The surface covered by the nanobody lay on a helix-turn-helix transcriptional regulator from Streptomyces. It comprised the exposed face of one helix, the short loop that follows it, and a patch on another helix farther along the chain. All structures and outcomes described here were computed rather than measured, with effects on binding inferred from how well the interfaces of modelled complexes were rated.

The target sequence was: MEPRRNHDPASVRRKRIEAGLKQKELAFRVGISTPHMSSIEHGRVSPSPPVLLRLAAALGCEVPDLMPPHEAVSA

The starting nanobody, of 121 residues, was: EVKLVESGGGLVQPGGSLRLSCAASGRISGIVAMGWYRQTPGKQRDLVAGITSDGPTIYGDSVKGRFTISRDNTKNTVYLQMNSLKPEDTAVYYCAAFSYYPRSGRTEEYWGQGTQVTVSS

Residues are numbered sequentially along each chain, not by an antibody scheme. In the starting model, binder residues A33, Y37, L47, I58 and F98 surrounded the aromatic ring of target F28. Binder D61 and E109 formed salt bridges with target K24 and R29, respectively, and the backbone of binder Y59 also hydrogen-bonded to K24. Binder T52 rested against target G31 in the loop, while Y100 and T107 of CDR3 reached the helix bearing target A57.

With A33V applied to CDR1 in the first step, binding to the target was presumably reduced. The alanine had packed against target F28, whereas the valine variant could not be placed on the target with confidence. Valine adds two methyl groups close to the backbone, and these probably crowded the ring. The starting design remained the running best.

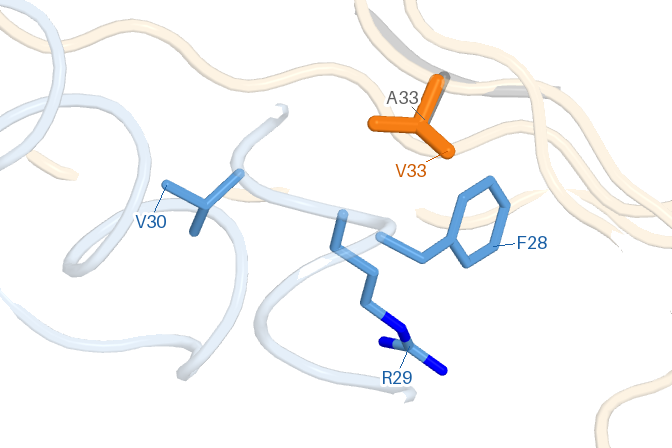
A33V is laid onto the earlier design's pose beside target F28, R29 and V30, with the old side chain in gray, the new one in orange and target residues in blue. Dashes in these pictures mark polar contacts in a single prediction; the description keeps to bonds found in a majority of the models.

For E109Q, in CDR3, the computed verdict on binding was neutral. The glutamate's salt bridge with target R29 gave way to a glancing contact from the uncharged glutamine, and binder Y100 also lost its packing against target A57. The salt bridge therefore seemed to contribute little, as is common for charge pairs that compete with water. The mutation was not kept.

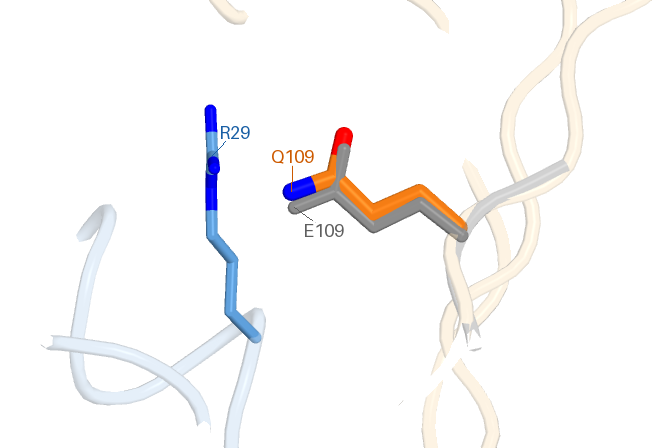
E109Q is shown beside target R29, with the old binder laid onto the new pose.

When P56M was assessed, the binder was predicted to perform like the running best. This CDR2 proline had only grazed target S33, while the longer methionine lay against both I32 and S33 in the target loop. The added contact brought no evident benefit, and proline was retained.

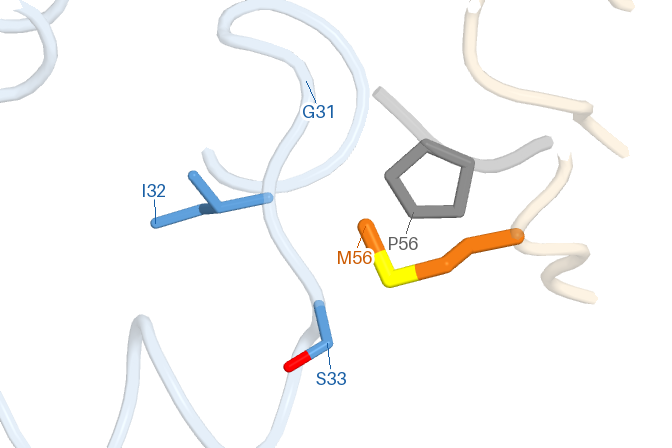
P56M is shown with target G31, I32 and S33.

In our computational screen, I58V was predicted to strengthen binding. Both residues at this CDR2 position packed against target K24 and F28, so the contacts did not explain the gain. Valine keeps the branched, hydrophobic character of isoleucine with one carbon fewer, and may have fitted more easily against the lysine's hydrocarbon stem and the ring. The I58V variant became the running best.

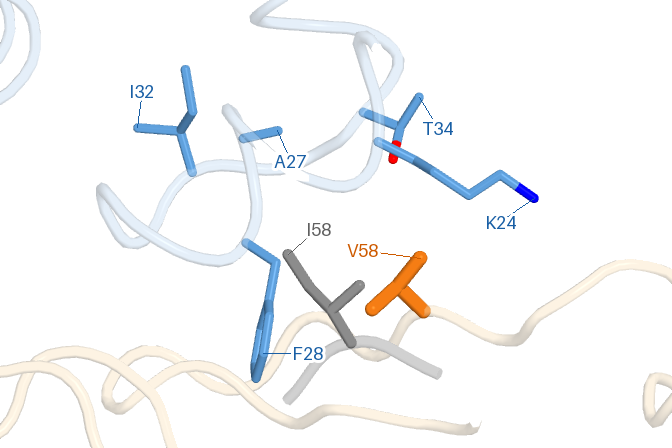
I58V is shown with target K24, A27, F28, I32 and T34.

With V32A and P56R applied together, modelled binding was greatly reduced. Binder V32, in CDR1, had covered target V30 and G31, and binder P56 lay against target S33 in the running best. The double mutant had no reliable placement. Either the loss of hydrophobic surface or the arrival of a long, positively charged side chain could have been responsible, and this step alone could not separate them. Neither was carried forward.

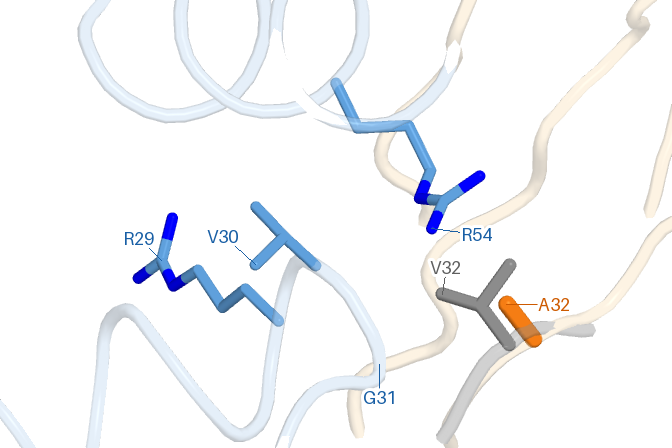
V32A is shown with target R29, V30, G31 and R54.

Turning to S104T, the predicted effect on binding was neutral. Neither serine nor threonine at this CDR3 position made a persistent contact with the target, so the extra methyl group presumably had nothing to engage. The running best was unchanged.

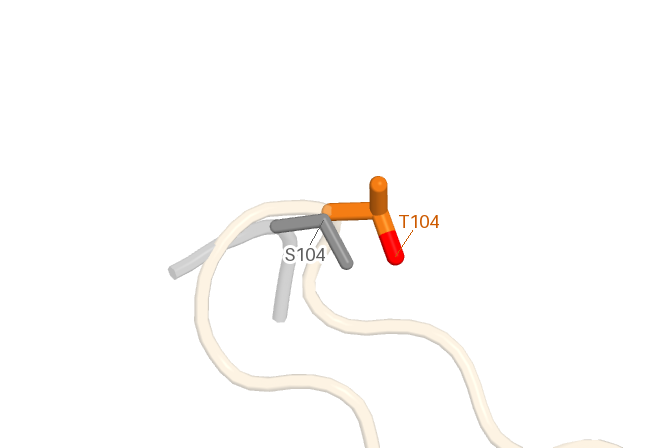
S104T is shown with no target residue close enough to be drawn.

On assessment of F98V, the binder was predicted to underperform the running best. The CDR3 phenylalanine had packed against target F28 and R29, and valine still touched both. A much shorter side chain, however, would cover less of the ring and of the arginine's stem, which may account for the decline. Phenylalanine was retained.

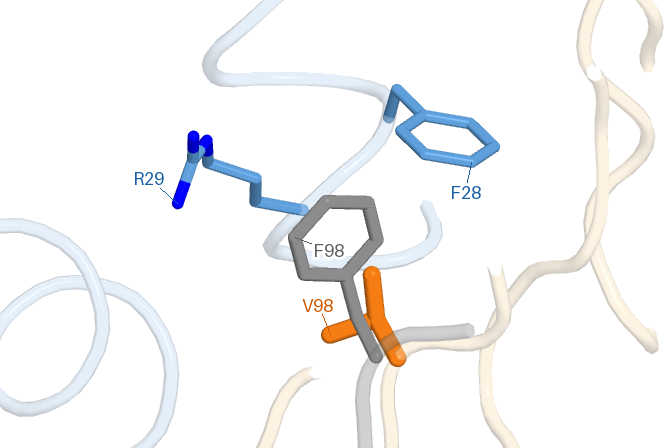
F98V is shown with target F28 and R29.

In the screen, F98I was predicted to leave binding about unchanged. Isoleucine preserved the packing against target F28 and R29, and binder T52 gained a contact with target I32. An aromatic ring thus appeared dispensable at binder position 98, where an aliphatic side chain slightly larger than valine could serve. With no clear advantage, the mutation was not adopted.

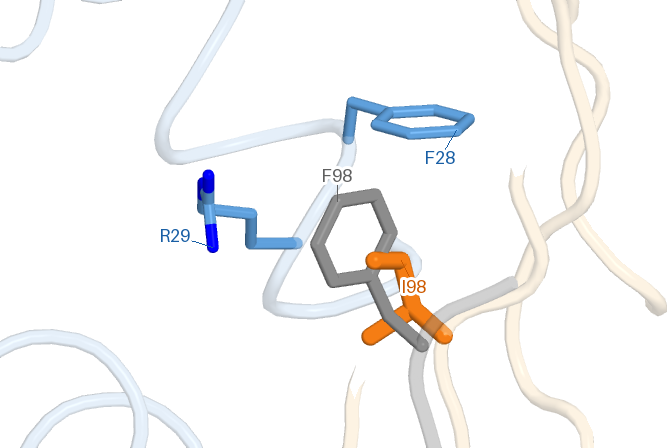
F98I is shown with target F28 and R29.

With G35D introduced into CDR1, binding was expected to fall sharply. The glycine had made only marginal contact with target F28, and the aspartate variant yielded no dependable model of the complex. Glycine's value here may have been the space it left, since aspartate would put both bulk and a negative charge beside a nonpolar ring. The mutation was discarded.

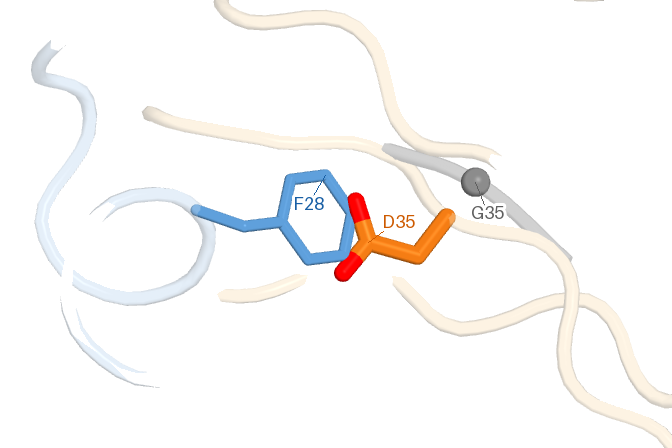
G35D is laid onto the earlier design's pose beside target F28.

For F98L, the computed verdict was strongly unfavorable. Where phenylalanine had rested against target F28 and R29, leucine left the binder without a well-defined position. Its isomer isoleucine had been tolerated, so size and hydrophobicity alone could not be the cause. The different branch point may have mattered, but the contacts did not settle this. The running best stood.

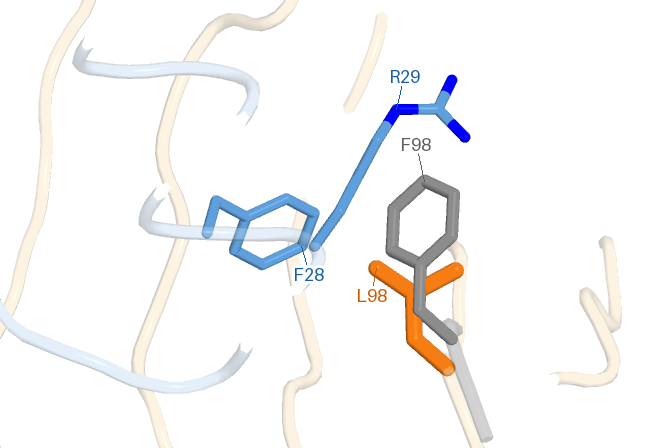
F98L is shown with target F28 and R29.

When V32A was assessed alone, the binder was predicted to fall far short of the running best. Valine had packed against target V30 and G31, and with alanine no convincing complex emerged, probably because a lone methyl group could not cover the end of that helix. This mutation was thus sufficient to explain the earlier result with P56R, whose own effect remained unknown. Valine was kept.

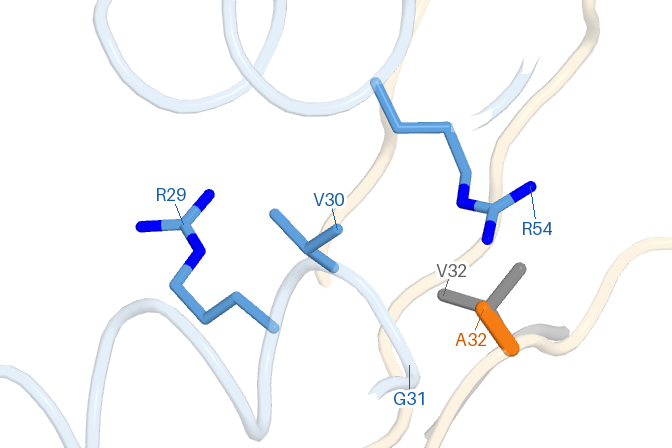
V32A is shown beside target R29, V30, G31 and R54.

Our screen predicted that G50W, in CDR2, would weaken binding severely. Like binder G35, this glycine had only brushed target F28, and its replacement left the binding arrangement uncertain. The large indole of tryptophan most likely occupied room needed by the target's ring. The mutation was rejected.

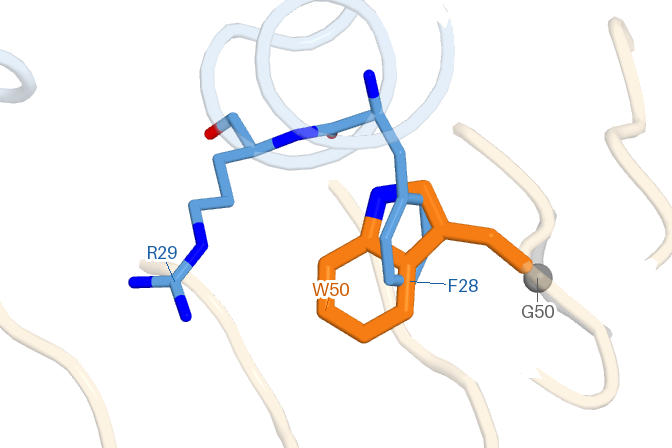
G50W is laid onto the earlier design's pose beside target F28 and R29.

With F98E applied, binding was presumably much reduced. The phenylalanine's packing against target F28 and R29 was replaced by no trustworthy arrangement. Although glutamate could in principle pair with the arginine, the cost of removing water from a charge next to the ring probably outweighed any attraction. Phenylalanine again stayed.

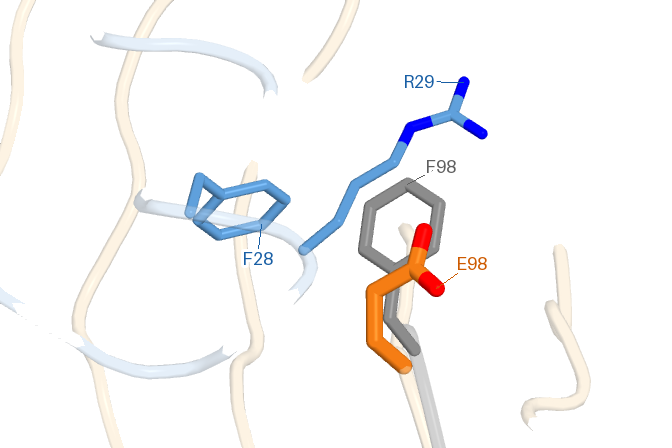
F98E is shown with target F28 and R29.

Looking at A33S, the predicted verdict on binding was favorable. Serine kept the alanine's packing against target F28 and added a hydrogen bond to that residue's backbone. Set beside A33V, this suggested a site too tight for a branched side chain but able to take a small hydroxyl group with a polar partner in reach. A33S joined I58V in the running best.

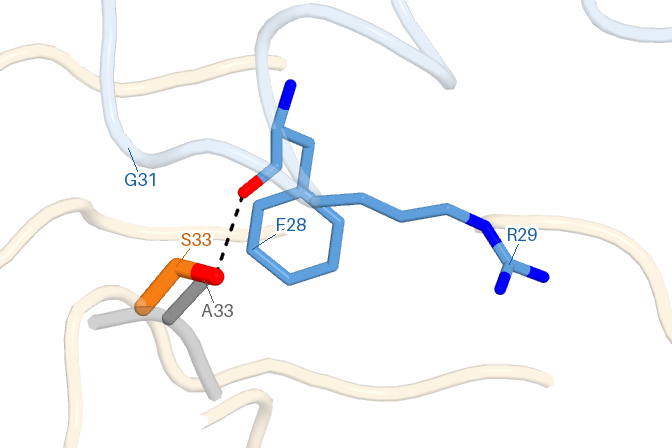
A33S is shown with target F28, R29 and G31.

Assessed with V32N, the binder underperformed the running best in the predictions. Asparagine maintained the valine's contact with target V30 but lost that with G31. Its flat, polar amide seemed a poorer match for this nonpolar patch, consistent with the need for hydrophobic coverage inferred from alanine. The mutation was dropped.

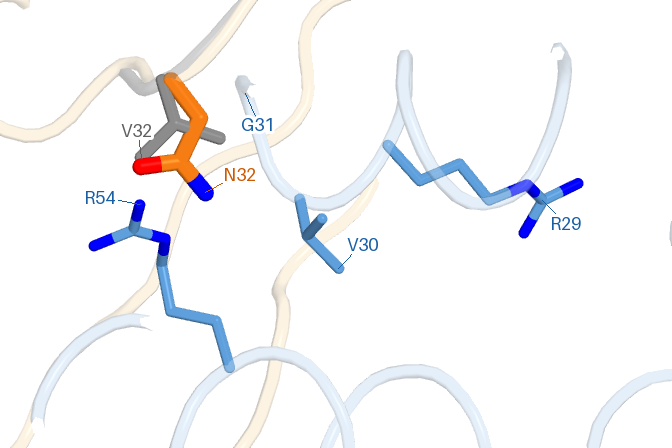
V32N is shown with target R29, V30, G31 and R54.

In the computational screen, P56D and T107S together were predicted to strengthen binding. Binder D56 packed against target S33 and binder S107 against target A57, just as proline and threonine had in the running best, so the contacts offered no explanation. Aspartate might suit the polar serine of the target loop, or the smaller residue in CDR3 might sit more comfortably against the helix. Neither mutation was tested alone, so the credit belonged to the pair, and both were carried forward.

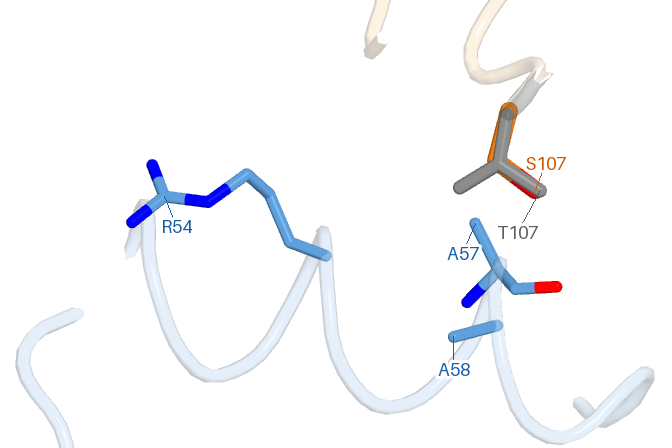
T107S is shown with target R54, A57 and A58.

With G35S in place, predicted binding was greatly reduced. Glycine had again lain at the very edge of contact with target F28, and the serine variant could not be positioned reliably. Because serine is small and neutral, its result alongside that of aspartate pointed to a lack of room, or a need for glycine's backbone freedom, more than to charge alone. Glycine was retained.

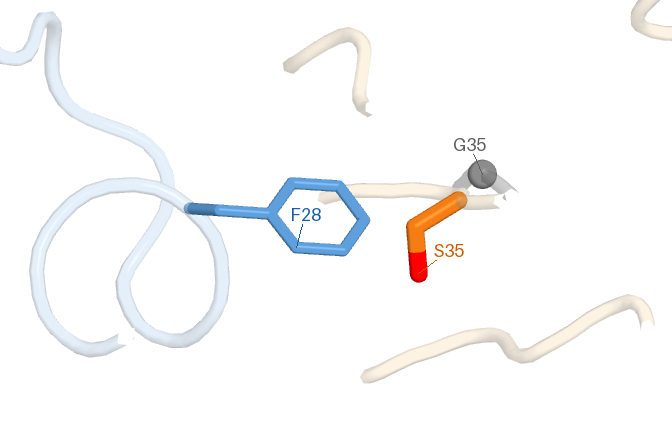
G35S is laid onto the earlier design's pose beside target F28.

The best design overall carried A33S, P56D, I58V and T107S. It was predicted to bind far better than the starting nanobody, although its interface was modelled with only moderate confidence.

Its sequence was: EVKLVESGGGLVQPGGSLRLSCAASGRISGIVSMGWYRQTPGKQRDLVAGITSDGDTVYGDSVKGRFTISRDNTKNTVYLQMNSLKPEDTAVYYCAAFSYYPRSGRSEEYWGQGTQVTVSS

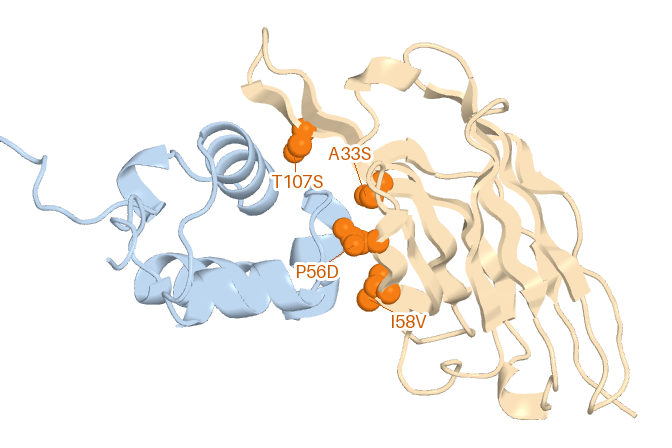
The whole final complex is shown with the target in pale blue, the binder in pale orange and the side chains that differ from the start as orange spheres.

Taken together, the predictions favored a binder that enclosed target F28 without crowding it. Binder Y37, L47, V58 and F98 supplied the hydrophobic walls, with valine preferred to isoleucine at position 58. Position 98 accepted phenylalanine or isoleucine, while valine fared worse and leucine and glutamate far worse. Other binder positions near the ring needed to stay small: glycine at 35 and 50, and at 33 a serine able to hydrogen-bond to the target backbone. Beside this pocket, valine at binder position 32 covered target V30 and G31 better than the smaller or more polar residues tried.

Around that core, the favored design held target K24 through binder D61 and the Y59 backbone, and laid binder Y100 against target L53, R54 and A57, although these binder positions were never varied. Binder D56 and S107 were favored as a pair, whereas the charge at 109 and the choice of serine or threonine at 104 mattered little. Above all, the predictions argued against adding bulk at the two glycines, placing negative charge beside target F28, or trimming the hydrophobic side chain at binder position 32.